A phenylalanine sits in a loop at this site, offering a flat, greasy ring amid many charged and polar side chains. It belongs to the target, a DUF371 domain-containing protein from an unclassified Cenarchaeum.

Target sequence, possibly one domain of the protein: MPARCIISFSGHKNVRATHKTTIEITTDESLSVRGDCIVGVSSAMGCLGLPHKIRDALQNDSSMAHILFNVQGNVFAVRGRGSSRLTLMDSHDIVLRKSDFACPRTLIIGCSAASIDMPRRMVQSLREGADGIMEMTVYAQGEMDI

Starting binder, a helical miniprotein of 90 residues: MTDKEKILVLLSELERHAHRGNLEAIERTFRQLGYYIRKSYRNKDAAYLILEALYEIGSEAVENGSVDQDDLDRFAKLIPESDSAFFALV

Every structure and binding effect here is computed, and however plausible, none is measured. The binder meets the target mainly through helices 1 and 4, which flank that phenylalanine, F101. Each round tests a mutation on the incumbent, the best design so far.

The backbone of binder A61, in helix 3, hydrogen-bonds to target R34. What does A61V do?

Prediction: Computed binding is essentially unchanged, and the starting design stays. Valine makes no lasting contact with the target, so this backbone bond seems dispensable here.

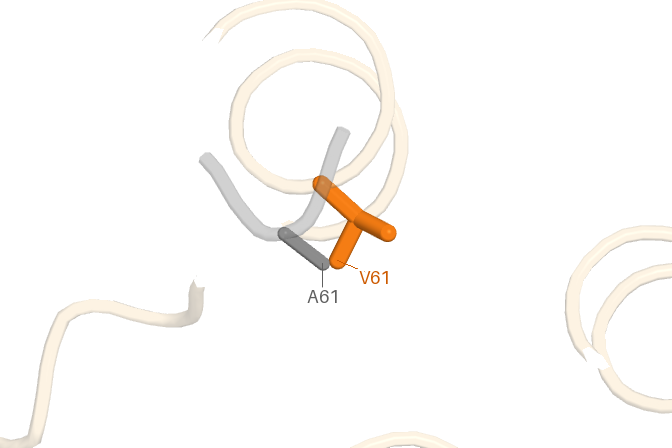
A61V, with no target residue near enough to draw; close-ups show the old side chain in gray, the new in orange and target residues in blue. Here and below, any dashes link polar atoms that lie close in one sampled model; the discussion ignores those that don't recur across predictions.

Binder R16, in helix 1, forms salt bridges with target D28 and D93 and rests against H92 and R105. How does R16S fare?

Prediction: It underperforms in silico. The mutant cannot be placed on the target with confidence, so its contacts are unknown. A short, neutral serine presumably cannot replace a long cation between the aspartates.

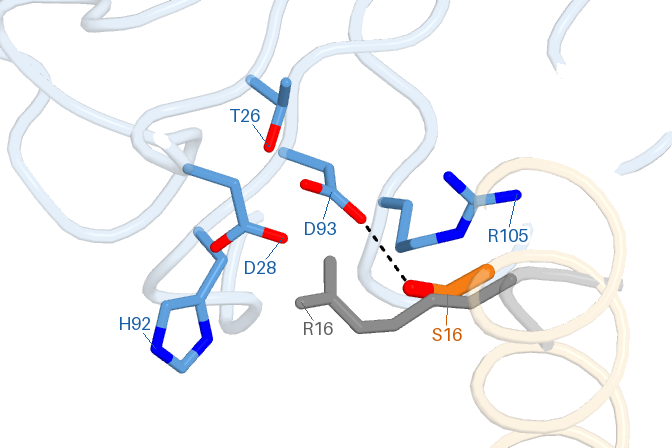
R16S with target D28, H92, D93 and R105.

Binder G21 lies in a loop and just grazes target R34. What follows from G21R?

Prediction: The mutation is expected to hurt, and no reliable pose emerges. A large side chain may crowd R34, with like charges adding repulsion, or the loop may need glycine's backbone freedom.

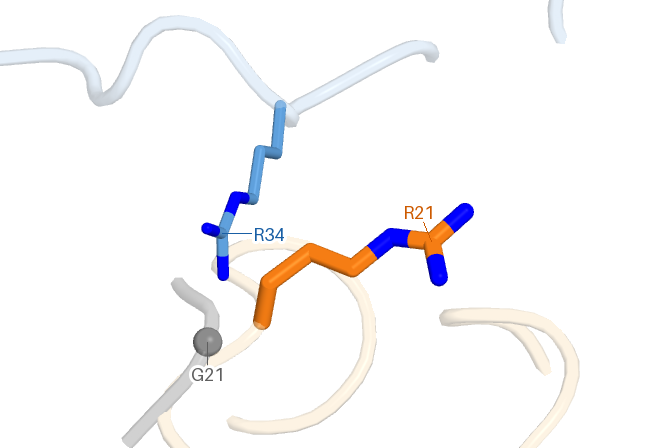
G21R with target R34.

Binder H19, in helix 1, hydrogen-bonds to target E24, lies against C37 and makes a backbone-to-backbone hydrogen bond with G35. What is the effect of H19E?

Prediction: The predicted effect is positive, and this design becomes the incumbent. Glutamate keeps the G35 and C37 contacts and forms a salt bridge with target R105, which probably outweighs having the acidic E24 and D93 nearby. Binder E15 also settles against R105 and the backbone of binder A18 bonds to target R34, while binder V9 leaves target P104.

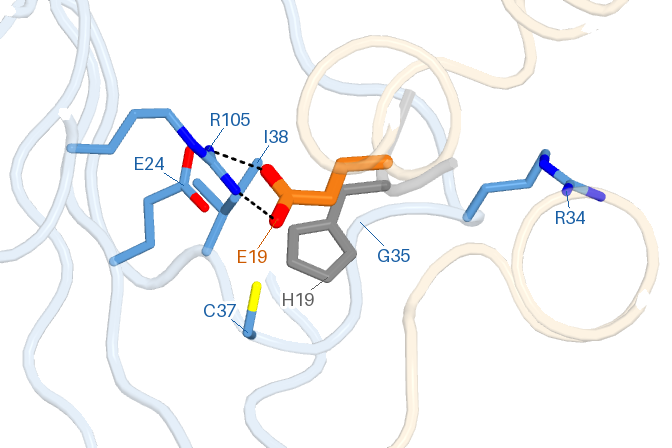
H19E with target E24, G35, C37 and R105.

Binder L72, in helix 4, leans on target F101. How does L72Q compare with the H19E incumbent?

Prediction: It comes out behind in the prediction. Glutamine still reaches F101, but a polar amide is likely a poorer partner for the ring than leucine. Binder R20 also loses its bonds to target E24 and T26.

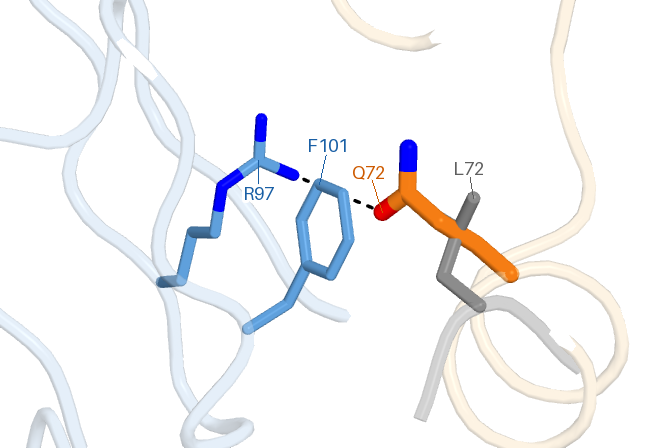
L72Q with target R97 and F101.

Binder R16 bridges target D28 and D93 and touches H92 and R105. What happens with R16K?

Prediction: Computed binding goes down. Lysine pairs with target D90 and D93 and still touches R105, but gives up D28 and H92. Together with the serine result, this suggests that the site wants arginine's reach and broad, flat guanidinium group as well as its charge.

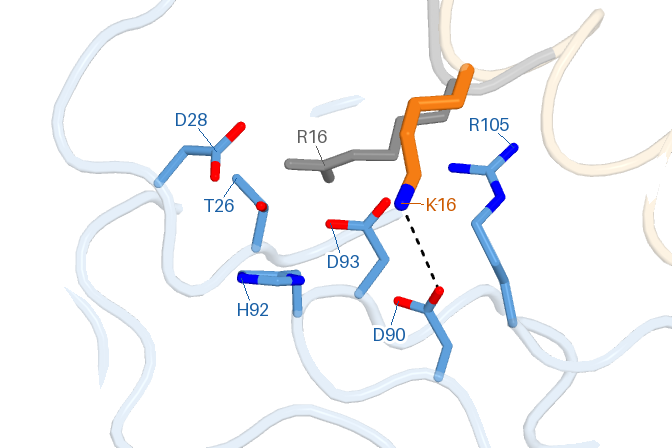
R16K with target D28, D90, H92 and D93.

What does L72A do, at the binder leucine that rests on target F101?

Prediction: The mutant underperforms in silico. Alanine has no stable target contact, and binder L8 loses F101 too. New polar contacts appear, from binder E60 to target H19 and binder E63 to target K20, but apparently do not repay the uncovering of the ring.

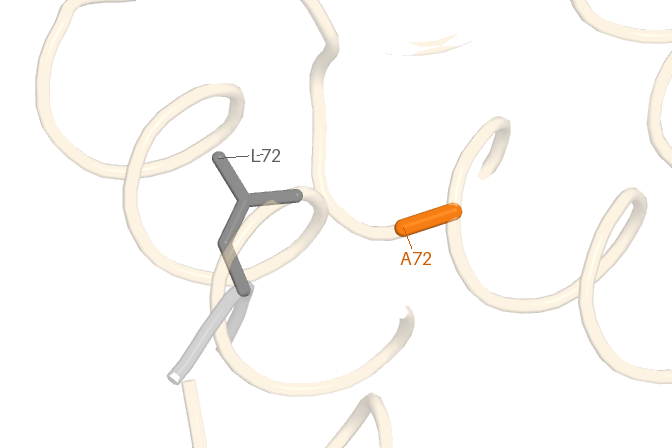
L72A, with the old binder overlaid on the new pose and no target residue near enough to draw.

Binder G21 only brushes target R34. How does G21Q fare?

Prediction: The predicted effect is negative. Glutamine presses against R34, but the backbone hydrogen bonds from binder A18 and A61 to R34, and from binder E19 to target G35, disappear. Since a neutral side chain also does poorly, crowding or loop geometry is a likelier explanation than charge alone.

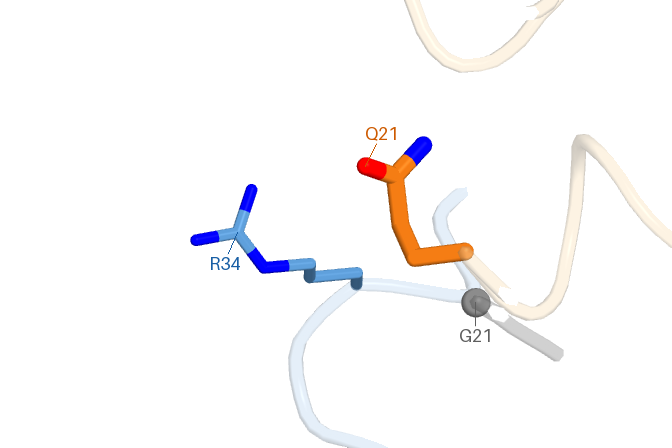
G21Q with target R34.

Binder Q69, in helix 4, touches target T21, T22 and S99 and hydrogen-bonds to R97 and S99. What comes of Q69D?

Prediction: It outperforms the incumbent in silico and replaces it, giving H19E/Q69D. Aspartate forms a salt bridge with R97, keeps a hydrogen bond to S99 and adds bonds to the backbone of target K98 and S99, while its own backbone bonds to T21 and S99. A short carboxylate seems well suited to this nook, where an arginine and backbone amides can both hold it.

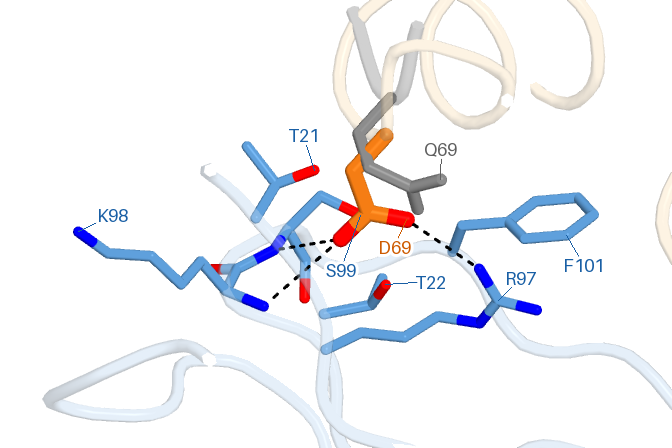
Q69D with target T21, R97, K98 and S99.

Binder E15, in helix 1, makes salt bridges with target R97 and R105 and lies along R105. What does E15Q do?

Prediction: Computed binding drops. Glutamine has much the same shape and hydrogen-bonds to both arginines, so the missing charge is the likely cause. Binder D69 also loses its bonds to the backbone of target K98 and S99.

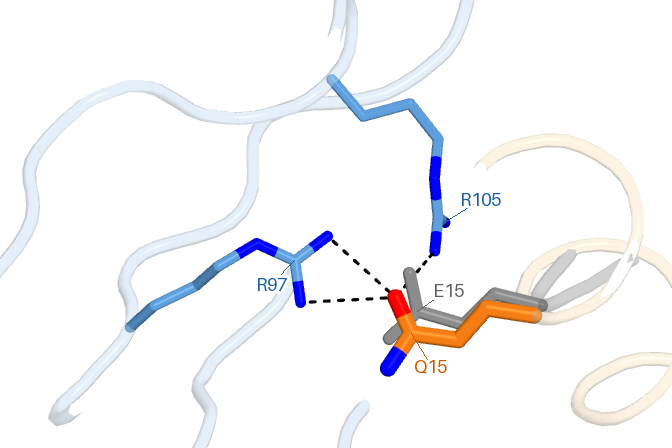
E15Q with target R97 and R105.

Binder D68, in the loop before helix 4, makes only glancing contact with target T21. What is the effect of D68E?

Prediction: The two designs come out about level, and the incumbent stays. Glutamate finds no consistent partner on the target, suggesting that the length of the acid matters little at this edge.

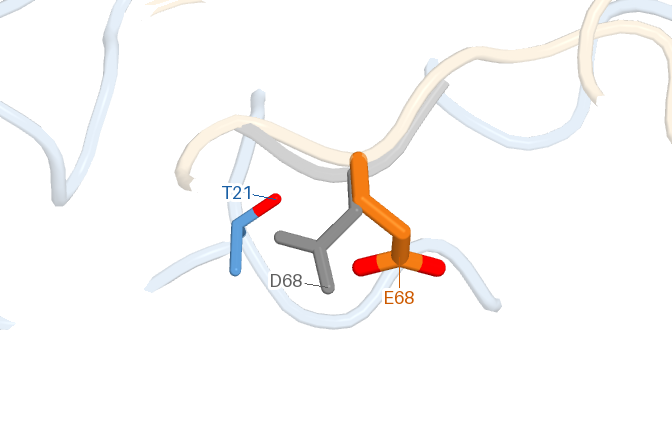
D68E with target T21.

Binder D69 pairs with target R97 and hydrogen-bonds to T21, K98 and S99. How does D69G compare?

Prediction: This mutation is expected to hurt. Only the backbone bond to T21 survives, and binder D73 loses its contact with target S99. The carboxylate's network is probably what makes this position valuable, though glycine may also loosen the helix.

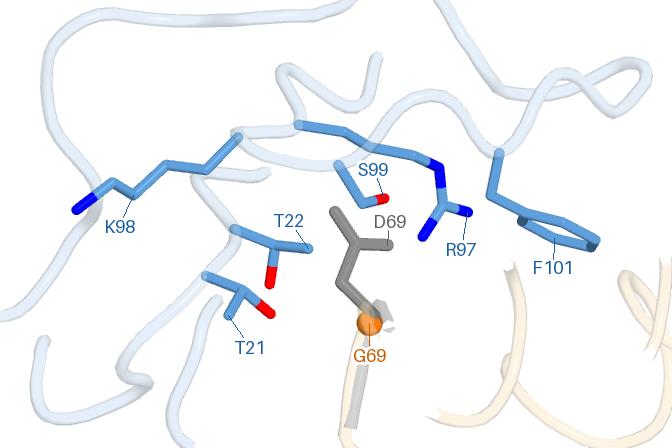
D69G with target T21, R97, K98 and S99.

Binder E15 engages target R97 and R105 by charge and also rests along R105. What follows from E15D?

Prediction: It falls behind in the prediction. Aspartate keeps both salt bridges but no longer lies against R105. Binder L8 loses target F101, and binder E19 loses its backbone-to-backbone bond with target G35. The shorter side chain may pull helix 1 out of position, so both charge and length appear to count.

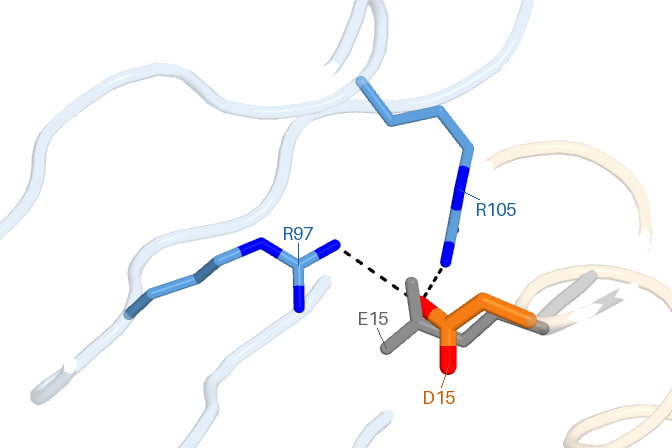
E15D with target R97 and R105.

Binder L72 sits against target F101. What happens with L72Y?

Prediction: Computed binding goes down. Tyrosine touches F101, but binder L8 no longer does. The larger ring may disturb the way the two helices share F101, which points to a need for the right size as well as a nonpolar surface.

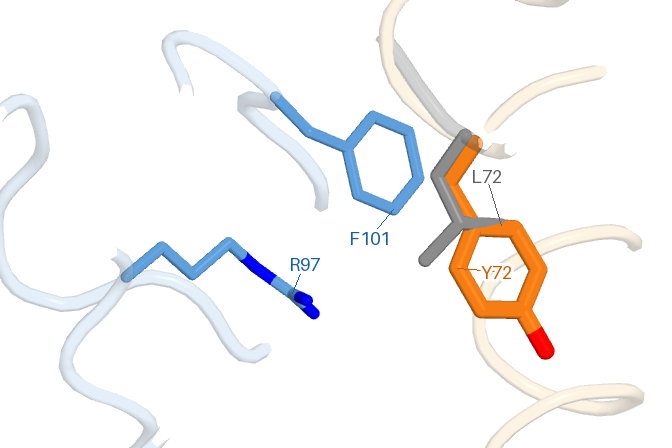
L72Y with target R97 and F101.

Binder L8, in helix 1, also contacts target F101. How does L8Y fare?

Prediction: The predicted effect is negative. Tyrosine loses F101 and merely skims target A102, C103 and P104. It is probably too bulky to fit where leucine sits.

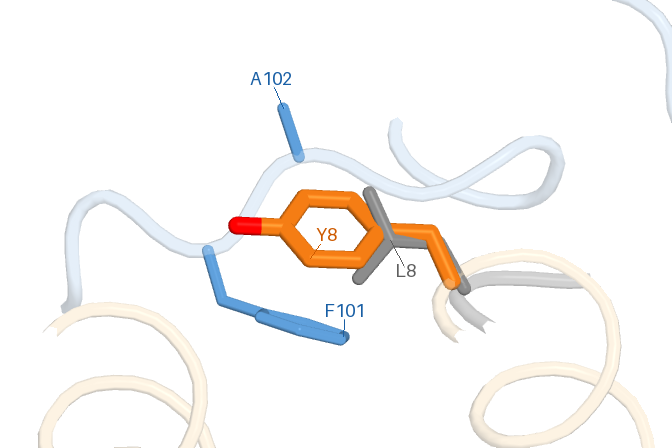
L8Y with target F101 and A102.

What does L8I do at the same binder position beside target F101?

Prediction: It comes out ahead in the prediction, and H19E/Q69D/L8I is the new incumbent. Isoleucine keeps F101 and also reaches target C103. It has leucine's volume but branches closer to the backbone, which likely fits this nonpolar patch more snugly.

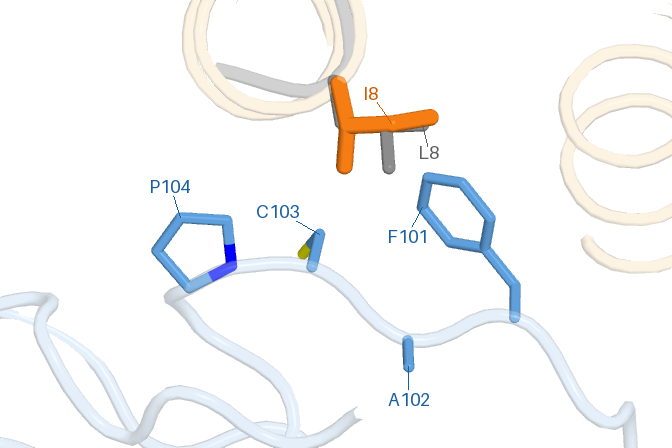
L8I with target F101, A102, C103 and P104.

Binder E5, in helix 1, has no persistent contact with the target. What comes of E5Q?

Prediction: Computed binding holds steady, and the mutation is not kept. Glutamine also stays clear of the target, so the charge here seems unimportant.

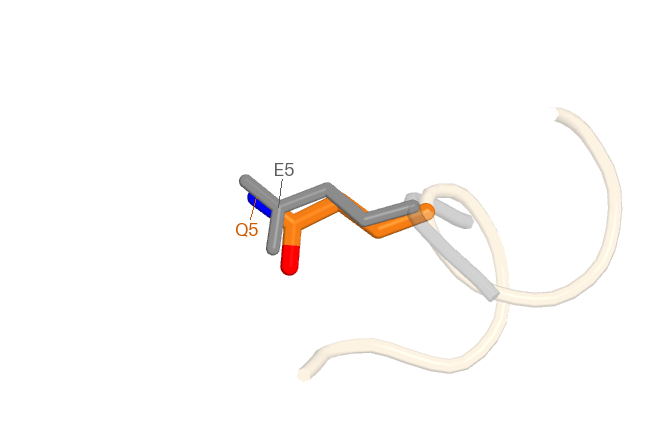
E5Q, with no target residue near enough to draw.

Binder L72 still rests on target F101. How does L72Q fare now that the incumbent also carries D69 and I8?

Prediction: It underperforms in silico by a wide margin. This time glutamine keeps no stable target contact. Binder S12 loses its hydrogen bond to target R105, and binder R16 trades target D28 for D90. Losing the leucine seems to unsettle helix 1 as well, though the contacts do not establish why the cost is larger in this background.

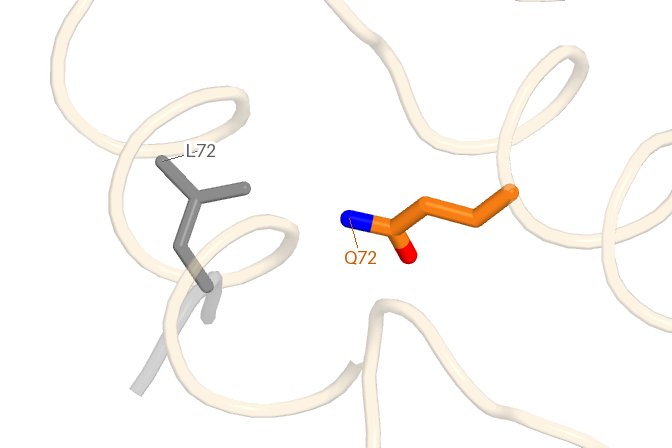
L72Q, with the old binder overlaid on the new pose and no target residue near enough to draw.

Binder D69 nestles among target T21, T22, R97 and S99, with a salt bridge to R97 and hydrogen bonds to S99. What is the effect of D69Y?

Prediction: The mutation is expected to hurt. Tyrosine gives up that network and lies against target H19 instead, while the backbone of binder V62 loses its bond to target R34. A large, uncharged ring presumably cannot use a nook that suits a small acid.

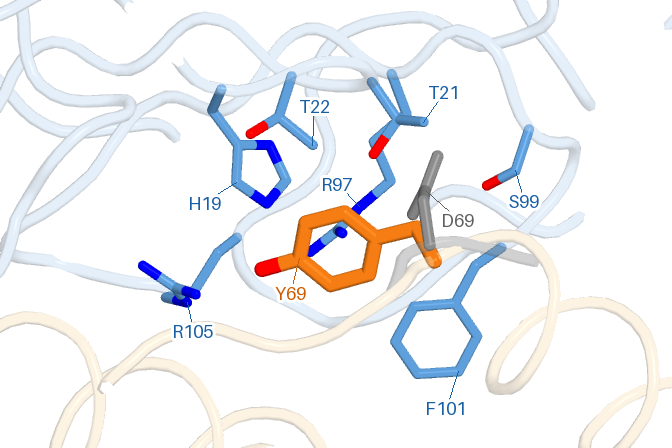
D69Y with target H19, T21, R97 and S99.

The best design overall is L8I/H19E/Q69D. It far outperforms the starting binder in silico, and its interface is modelled with confidence.

Final sequence: MTDKEKIIVLLSELERHAERGNLEAIERTFRQLGYYIRKSYRNKDAAYLILEALYEIGSEAVENGSVDDDDLDRFAKLIPESDSAFFALV

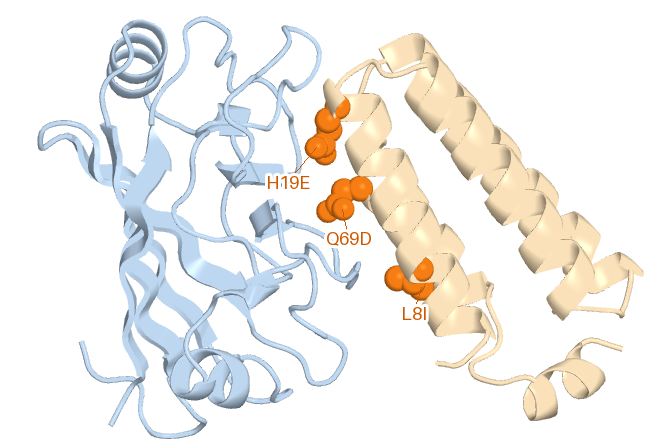
The final complex, with the target in pale blue, the binder in pale orange and side chains that differ from the start as orange spheres.

The predictions favor a binder that surrounds target F101 with aliphatic side chains. Isoleucine does best of those tried at binder position 8 and leucine at 72, with L11 and A76 completing the patch, though neither is varied here. Tyrosine at 8 or 72 is disfavored, as are alanine and glutamine at 72.

They also favor acids of the appropriate length facing the target's arginines: binder E15 between R97 and R105, binder E19 beside R105, and binder D69 against R97 and the S99 loop. Removing the charge at 15 or 69, or shortening 15, lowers computed binding. Opposite target D28 and D93, binder position 16 prefers arginine to lysine or serine, and the untested binder R20 pairs with the same aspartates.

Near target R34 and G35, the modelled interface relies on backbone hydrogen bonds, and glycine at binder position 21 is favored over the long side chains tried. Binder positions 5, 61 and 68 tolerate the conservative mutations tested, with no predicted gain.